# Mutating an antibody Fv against a Bacillaceae C40 family peptidase

Target peptidase: MKVSNTAVSSQTPATNSSKLDALIAEAKKYIGVPYKWGGSTPAAFDCSGYLNYVYNNVGISIPRTVSTIWDATKPVSTPKVGDIVFFNTSSGPSHAGIYLGDNQFIHSGSSTGVTISDMSLSYWKTRYLGVRTAL

Starting Fv, numbered sequentially along each chain: VH: QVQLKQSGPGLVQPSQSLSITCTVSGFSLSSYDVHWVRQSPGKGLEWLGVILNGGKTIYNTPFTSRLSINKDNSKSQVFFKMNSLQSNDTAIYYCARPDDSQVSTLAYWGQGTLVTVSA VL: DILLTQSPVILSVSPGERVSFSCRASQSVKNGRHWYQQRTNGSPRLLIKYATYLESGIPSRFSGSGSGTDFTLSINSVESEDIADYYCQQDYYVEFTFGAGTKLELK

Predicted complex (target, then binder):
């Protein structure tokens, strides 16, 4: 019988729904935190700093920038809760958030800070690039 | 002090083209979309289209064949052109900017340009 | 296209009265519901955004309410400076649409 060193980690044998629930709870914890370009802590976040911080806190490593998160994730055709939705707000993949279902996503917006927005509203819909998964 | 200033009123012959320049100050065209809306006695307020901060344009369906919106970010100018005007195109034409960079609520409006299409 | 139907066409009131403006969308526009004021010879002025939020600088006598298909603008005590046309607008769908307007006038 083998014992794995990594098997003694605090990770619950798992349900992806437990990790997913933890991800969404972690993401919502920071609603209201202001936006700051280059921000990567709860003092202030840019959009990818927020994602990087939230995913890392639930044990999922993702890169620091929107474009590198895009490169490191896999495309999906239909968004599921916990997937990353991407937008072209300047040049190429330049904004992103975590999909919450019902066309909602949570993100650090440059004018709002961390908030829940509706991706079917005109601003986001006209910039939508697709959905990718890090899970 | 966000401002949008439009070129002056126009008298246009039927089937000719309309050109309006919207000169902006207090914000960057690389950060904000600029929308175009017209107002006529018969149809009220009509959204015509938008040029996004990145330069992509979206036109309201009835105008796609004859509307062209361009901009020069370095000059802070948006250029509106509409071809093949008819008498029902007589209206006040507005350029407008959203409240903020990630919304589409139109908080800042130009003074309007009255365009009259005569026989 | 999303049709916004405003009623009534004209509201006639005395100063100090409460008034309400009605707008009905042909299908839900969720929170993409906005109200504009336009005085004679003026450009449209944003009053209420996202159904209930006052734009900066708008007096607190203005308020918005309603659902995704029915939305209401209210003035709790009309002042003479409120005499204007009022328009509802949706931006939930890309091709933005406006209501035909309601004129507010003094009796």
């Amino acid at each position: 019988m083998k014992v794995s060193n990594t098997a003694v980690s605090s990770q619950t044998p798992a349900t992806n729904s437990s990790k997913l629930d933890a991800l969404i709870a972690e993401a919502k914890k920071y609603i209201g935190v202001p936006y700051k370009w280059g921000g990567s802590t709860p003092a202030a976040f840019d959009c990818s700093g927020y994602l990087n911080y939230v995913y890392n806190n639930v044990g999922i490593s993702i890169p620091r920038t929107v474009s590198t998160i895009w490169d490191a994730t896999k495309p999906v055709s239909t968004p599921k809760v916990g997937d990353i939705v991407f937008f072209n707000t300047s040049s190429g993949p330049s904004h992103a958030g975590i999909y919450l279902g019902d066309n909602q996503f949570i993100h650090s917006g440059s004018s709002t800070g961390v908030t829940i927005s509706d991706m079917s509203l005109s601003y986001w819909k006209t910039r939508y690039l697709g959905v990718r998964t890090a899970l | 002090q966000v401002q949008l200033k439009q070129s002056g009123p126009g008298l246009v012959q039927p089937s000719q083209s309309l050109s309006i320049t919207c000169t902006v100050s207090g914000f960057s065209l690389s950060s904000y979309d600029v929308h175009w809306v017209r107002q006529s006695p018969g149809k009220g307020l009509e959204w015509l289209g938008v040029i996004l901060n990145g330069g992509k344009t979206i036109y309201n369906t009835p105008f796609t064949s004859r509307l062209s919106i361009n901009k020069d970010n370095s000059k802070s100018q948006v250029f509106f052109k509409m071809n093949s005007l008819q008498s029902n195109d007589t209206a006040i034409y507005y350029c407008a900017r959203p409240d903020d960079s990630q919304v589409s609520t139109l908080a800042y409006w130009g003074q309007g340009t009255l365009v009259t299409v005569s026989a | 296209d999303i049709l916004l139907t405003q009623s009534p066409v004209i509201l006639s009131v005395s100063p100090g009265e409460r008034v309400s403006f009605s707008c009905r969308a042909s299908q839900s526009v969720k929170n993409g519901r906005h109200w504009y004021q336009q005085r004679t010879n003026g450009s449209p002025r944003l009053l209420i955004k996202y159904a209930t939020y006052l734009e900066s600088g708008i007096p607190s006598r203005f308020s918005g309410s309603g659902s995704g298909t029915d939305f209401t603008l209210s003035i709790n005590s009309v002042e003479s400076e409120d005499i204007a046309d009022y328009y509802c607008q949706q931006d939930y769908y890309v091709e933005f649409t406006f209501g035909a307007g309601t004129k507010l006038e003094l009796k």

All structures and binding effects here are predicted by computation, not measured in a laboratory.

## Round 1: CDR-H3 and CDR-L3

What would you anticipate from heavy-chain S101R with light-chain D91H?

Result: A predicted decline in binding. Ser101 and Asp91 make backbone hydrogen bonds to target Tyr123 and Ser122, respectively. The variant cannot be placed reliably, perhaps because bulkier side chains crowd these close approaches. The starting design remains the template, the best so far.

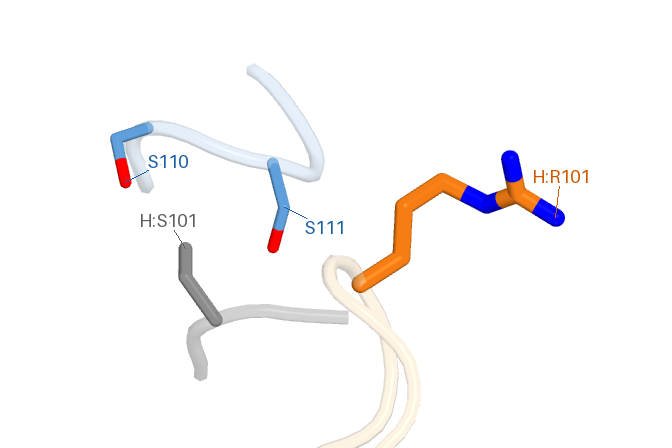
Heavy-chain S101R overlaid on the earlier pose near target Ser110 and Ser111, with the old side chain gray, the new orange and the target blue. These views use one predicted model apiece and draw its polar contacts as dashes; the text goes by what most predictions agree on, which may be fewer bonds.

## Round 2: CDR-H3

Is binding lower or higher after heavy-chain Q102Y?

Result: Lower, as modelled. Gln102 nestles against target Gly109, Tyr123 and Trp124 and hydrogen-bonds to Ser110's backbone and side chain. Tyrosine yields no dependable pose; a rigid ring probably cannot replace that flexible amide.

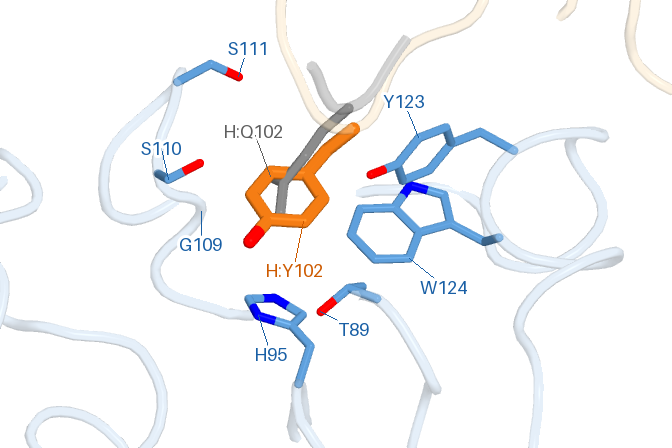
Heavy-chain Q102Y among target Gly109, Ser110, Tyr123 and Trp124.

## Round 3: CDR-H1

Does the heavy-chain D33G variant bind less or more avidly than the template?

Result: Less avidly, by prediction. Asp33 forms a salt bridge with target Arg127. Glycine removes the charge and may loosen the loop, and the pose becomes uncertain.

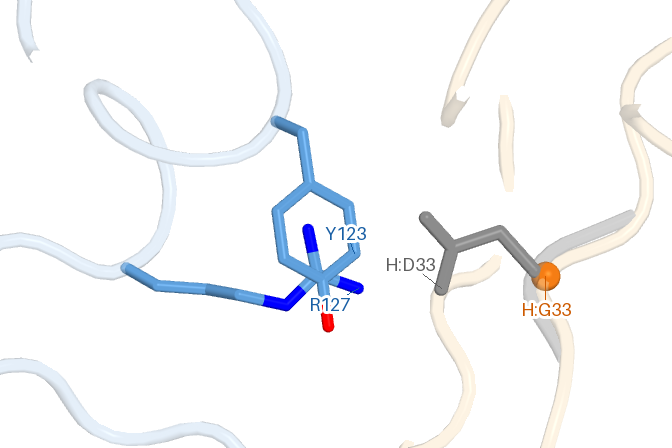
Heavy-chain D33G overlaid on the earlier pose near target Tyr123 and Arg127.

## Round 4: CDR-H1

Is heavy-chain D33A bad news for binding?

Result: Yes, predicted binding weakens, again without a settled pose. Alanine is less flexible than glycine but equally unable to pair with target Arg127, so the lost charge is the likelier explanation for both.

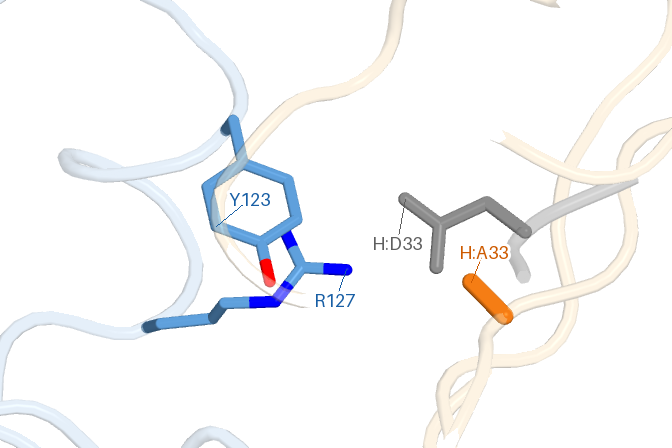
Heavy-chain D33A near target Tyr123 and Arg127.

## Round 5: CDR-H3

True or false: with heavy-chain S101Y and Q102S, the Fv binds less well than the template.

Result: True, computationally, and no clear pose emerges. Tyrosine may crowd Ser101's backbone bond to target Tyr123, while serine may be too short to reach Gln102's partners, including target Ser110.

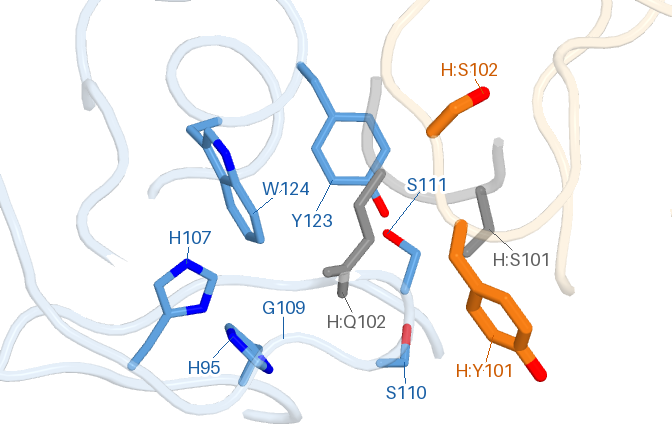
Heavy-chain S101Y and Q102S near target Ser110, Tyr123 and Trp124.

## Round 6: CDR-H2, CDR-H3 and CDR-L3

Do heavy-chain N53E and S104L with light-chain F96L make the Fv less sticky?

Result: Yes, it is predicted to be less sticky. Asn53 hydrogen-bonds to target Arg127 and the Thr89 backbone; Phe96 rests against target Ser122, which Ser104 only grazes. Glutamate lacks asparagine's side-chain donor, but with the variant's placement unresolved, no single cause stands out.

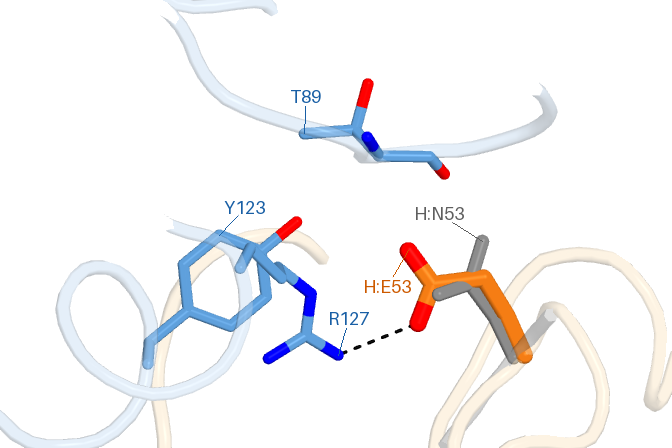
Heavy-chain N53E near target Thr89 and Arg127.

## Round 7: CDR-L1 and CDR-L3

What would you anticipate from light-chain G32E and Y93E?

Result: A decline in computed binding, with no trustworthy pose. Gly32 skims target Leu121, and Tyr93's backbone bonds to target Ser122. Negative charge may be unwelcome beside that greasy leucine. The template is still the starting design.

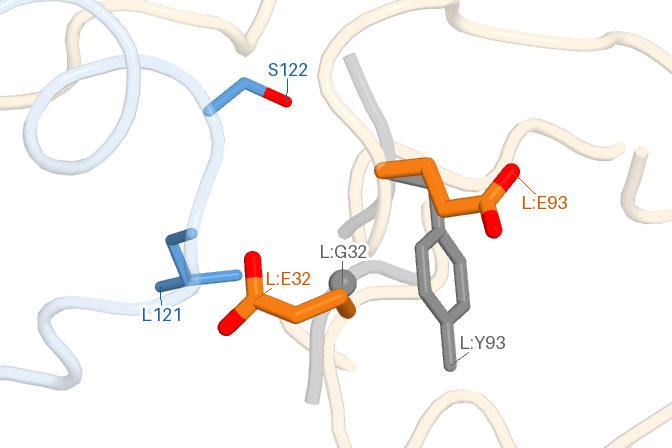
Light-chain G32E and Y93E overlaid on the earlier pose near target Leu121 and Ser122.

## Round 8: CDR-H2 and CDR-H3

Is binding lower or higher after heavy-chain I58F and S101T?

Result: Higher, as predicted, and this becomes the template. Phe58 keeps isoleucine's contact with target Thr126, offering a broader face. Thr101 trades its backbone bond to target Tyr123 for one to Ser111 and also hydrogen-bonds to Ser110. Heavy-chain Lys56 loses its bond to the target's Thr126 backbone. Either mutation could supply the gain.

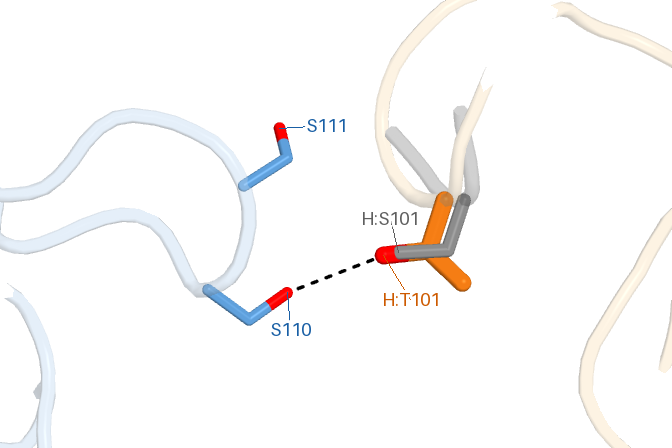
Heavy-chain S101T beside target Ser110 and Ser111.

## Round 9: CDR-H2

Does the variant with heavy-chain L52A and G54I bind less or more avidly?

Result: Less avidly, in the model. Ile54 reaches target Ser90, where glycine had no steady contact, but Ala52 gives up most of leucine's packing against target Arg127. Heavy-chain Lys56 regains its bond, while light-chain Asp91 loses its backbone bond to target Ser122. The losses apparently dominate, and the template stands.

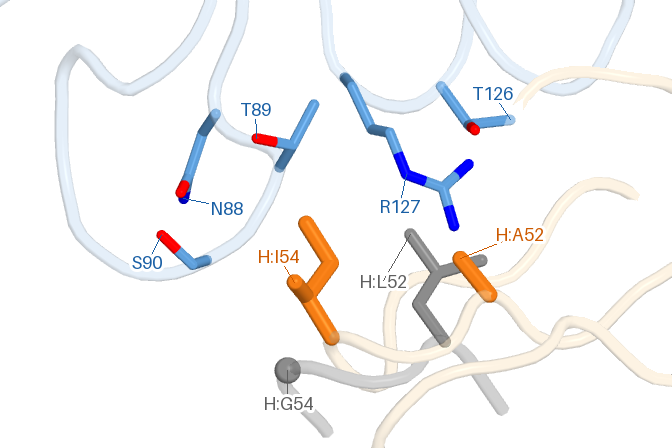
Heavy-chain L52A and G54I near target Ser90 and Arg127.

## Round 10: CDR-H2 and CDR-L3

Is heavy-chain F58M with light-chain D91L and V94W bad news?

Result: Yes, predicted binding falls sharply. In the template, Phe58 and Val94 both lean on target Thr126, Val94 also meets Lys125, and the Asp91 and Val94 backbones bond to target Ser122. Tryptophan may overfill this junction, though the variant's orientation is too uncertain to tell.

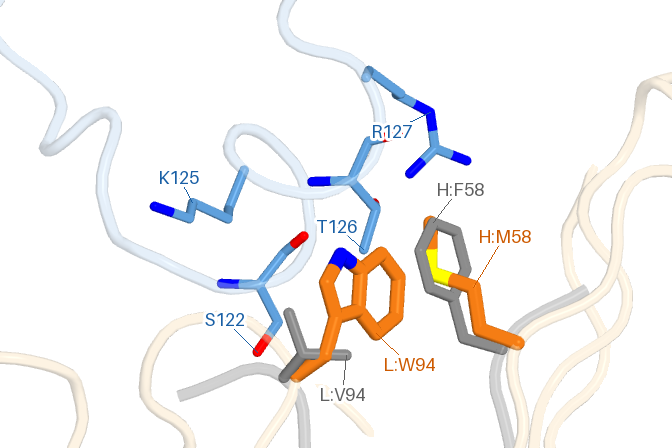
Light-chain V94W and heavy-chain F58M overlaid on the earlier pose near target Ser122, Lys125 and Thr126.

## Round 11: CDR-H2, CDR-H3 and CDR-L3

True or false: heavy-chain N53L and T101Y with light-chain Y92L weaken binding.

Result: True, by a wide predicted margin, and without a credible pose. Leucine cannot make Asn53's side-chain hydrogen bonds, tyrosine may crowd Thr101's place beside target Ser110, and position 92 loses the ring that covers target Ser120 and Leu121.

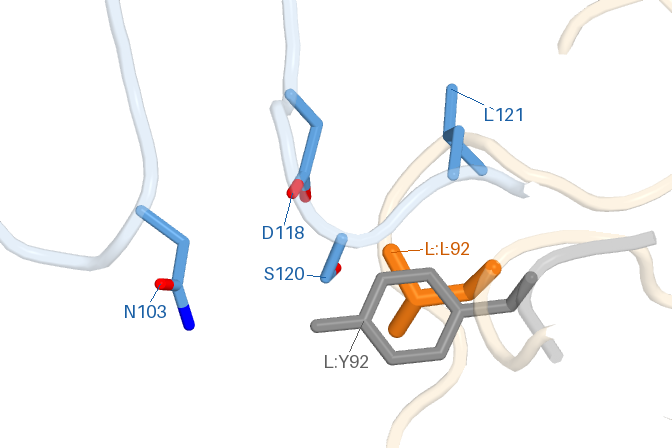
Light-chain Y92L near target Ser120 and Leu121.

## Round 12: CDR-H3, CDR-L1 and CDR-L3

Does heavy-chain V103D with light-chain G32Y and Y93N make the Fv less sticky?

Result: No, it is predicted to be stickier, and becomes the template. Tyr32 lies against target Asp118 and Leu121, filling space glycine left empty. Asn93 turns a glancing contact with target Ser122 into hydrogen bonds with Lys125 and the Ser120 backbone. Asp103, like valine, only brushes target Tyr123.

Light-chain Lys30 also gains a salt bridge to target Asp118, while heavy-chain Thr101 loses its Ser111 bond and light-chain Tyr92 leaves Leu121. The new light-chain contacts plausibly help, but no mutation is tested alone.

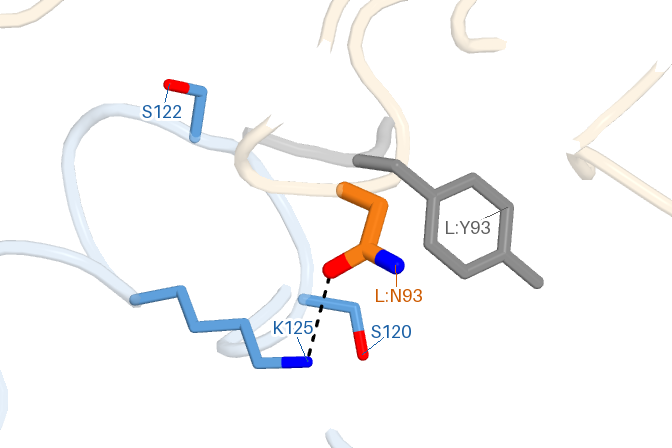
Light-chain Y93N near target Ser120, Ser122 and Lys125.

## Round 13: CDR-H2 and CDR-L1

What would you anticipate from heavy-chain N53K with light-chain K30Y?

Result: A steep predicted decline, leaving the pose in doubt. Lys30 forms salt bridges with target Asp102 and Asp118, which neutral tyrosine cannot. Lys53 would replace a hydrogen-bond partner of target Arg127 with a like charge. Both changes could hurt.

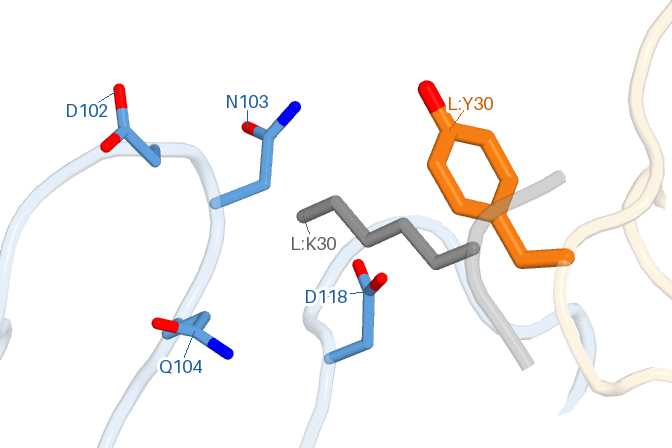
Light-chain K30Y near target Asp102 and Asp118.

## Round 14: CDR-L1 and CDR-L3

Is binding lower or higher after light-chain Y32F and N93T?

Result: Lower, as computed. Phe32 preserves the packing against target Asp118 and Leu121, but Thr93 drops asparagine's bonds to target Ser120 and Lys125, making it the likelier cause. Heavy-chain Thr101 gains a bond to target Ser111 as heavy-chain Asp100 slips off it.

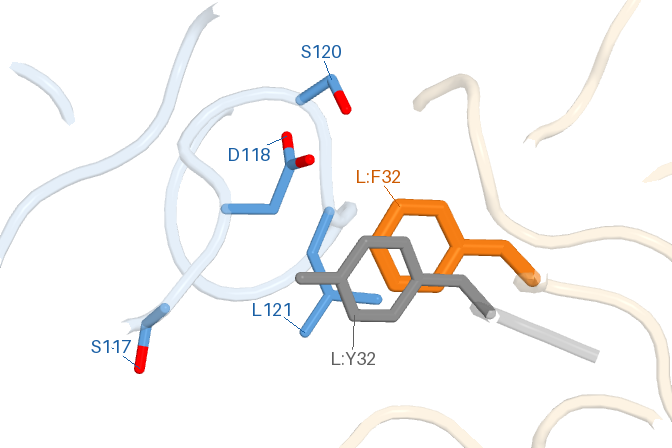
Light-chain Y32F near target Asp118 and Leu121.

## Round 15: CDR-H2 and CDR-L1

With heavy-chain N53S and F58L and light-chain K30S, does the Fv bind less or more avidly?

Result: Far less avidly, by prediction, and no convincing arrangement appears. All three side chains shrink: Ser53 may not span target Thr89 and Arg127, Leu58 offers target Thr126 less surface, and Ser30 cannot form salt bridges. Round 12's design remains the template.

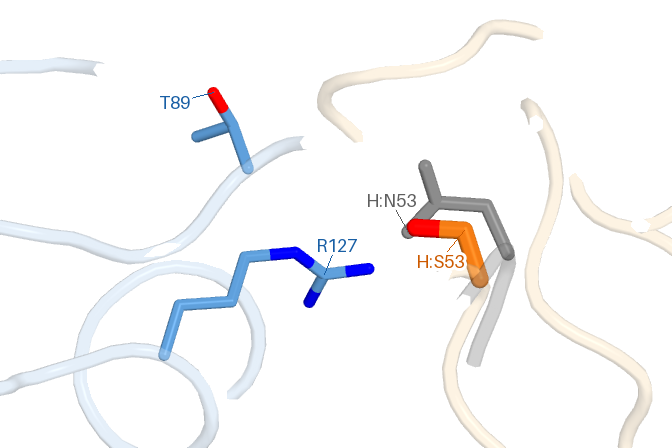
Heavy-chain N53S near target Thr89 and Arg127.

## Round 16: CDR-H2

Is heavy-chain G54I bad news?

Result: No, it is predicted good news, and is carried forward. Where glycine had no steady contact, isoleucine lies against target Asn88 and Ser90, probably burying extra surface. Its benefit alone suggests that L52A caused round 9's decline, although the templates differ.

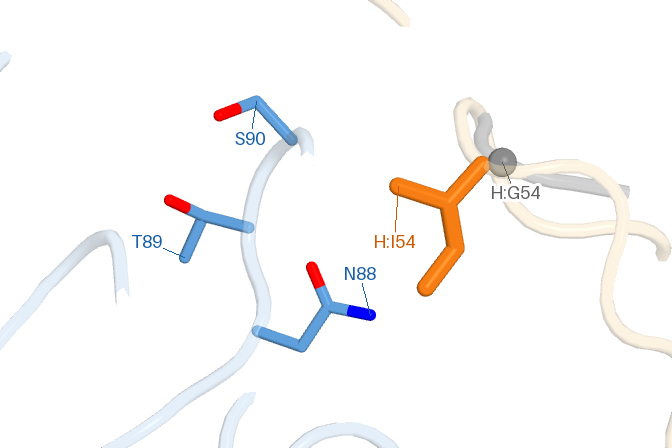
Heavy-chain G54I beside target Asn88, Thr89 and Ser90.

## Round 17: CDR-H2 and CDR-L3

True or false: heavy-chain L52R with light-chain D91E binds less well than the template.

Result: True, as modelled, so neither is kept. Arg52 retains leucine's packing against target Thr126 and Arg127 and bonds to the Thr126 backbone, but its charge may repel Arg127. Glu91 still bonds to target Ser122 and now touches Leu121.

Light-chain Lys30 and Tyr32 add contacts with target Asp118, and light-chain Tyr50 with Leu121. However, heavy-chain Thr101 and light-chain Asn93 and Val94 lose hydrogen bonds to target Tyr123, Lys125 and Ser122, respectively.

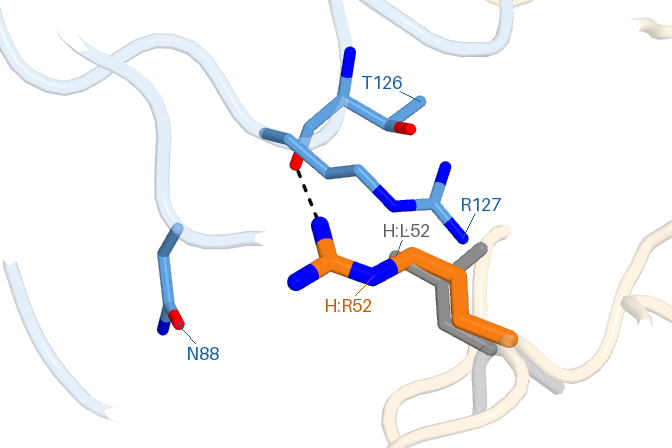
Heavy-chain L52R near target Thr126 and Arg127.

## What this target wants

The best design, from round 16, carries heavy-chain G54I, I58F, S101T and V103D and light-chain G32Y and Y93N. It is predicted to bind far better than the start, with moderate confidence in its interface.

Final Fv: VH: QVQLKQSGPGLVQPSQSLSITCTVSGFSLSSYDVHWVRQSPGKGLEWLGVILNIGKTFYNTPFTSRLSINKDNSKSQVFFKMNSLQSNDTAIYYCARPDDTQDSTLAYWGQGTLVTVSA VL: DILLTQSPVILSVSPGERVSFSCRASQSVKNYRHWYQQRTNGSPRLLIKYATYLESGIPSRFSGSGSGTDFTLSINSVESEDIADYYCQQDYNVEFTFGAGTKLELK

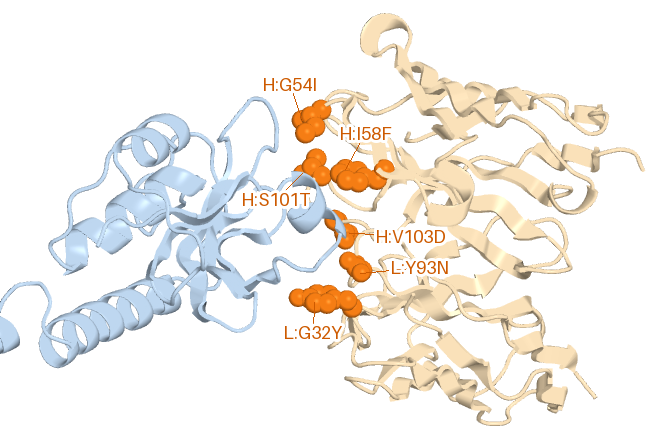
The final complex, target pale blue and Fv pale orange, with changed side chains as orange spheres.

The predictions favor complementary charges: heavy-chain Asp33 opposite target Arg127, and light-chain Lys30 opposite target Asp102 and Asp118. They favor amides at heavy-chain 53 and 102 and light-chain 93, bonding to target Thr89 and Arg127, Ser110, and Lys125, respectively.

Packing comes from heavy-chain Leu52 and Phe58 and light-chain Val94 around target Thr126, heavy-chain Ile54 against target Asn88 and Ser90, and light-chain rings at 32, 92 and 96 along target Asp118 to Ser122. Compact residues at heavy-chain 101 and light-chain 91 seem to suit the backbone bonds to target Tyr123 and Ser122.

The predictions argue against losing either charge pairing, placing positive charge beside target Arg127, shrinking heavy-chain Leu52 or adding bulk at heavy-chain 101 and 102. Only heavy-chain 33, 54 and 102 are mutated singly, so the other preferences are more tentative.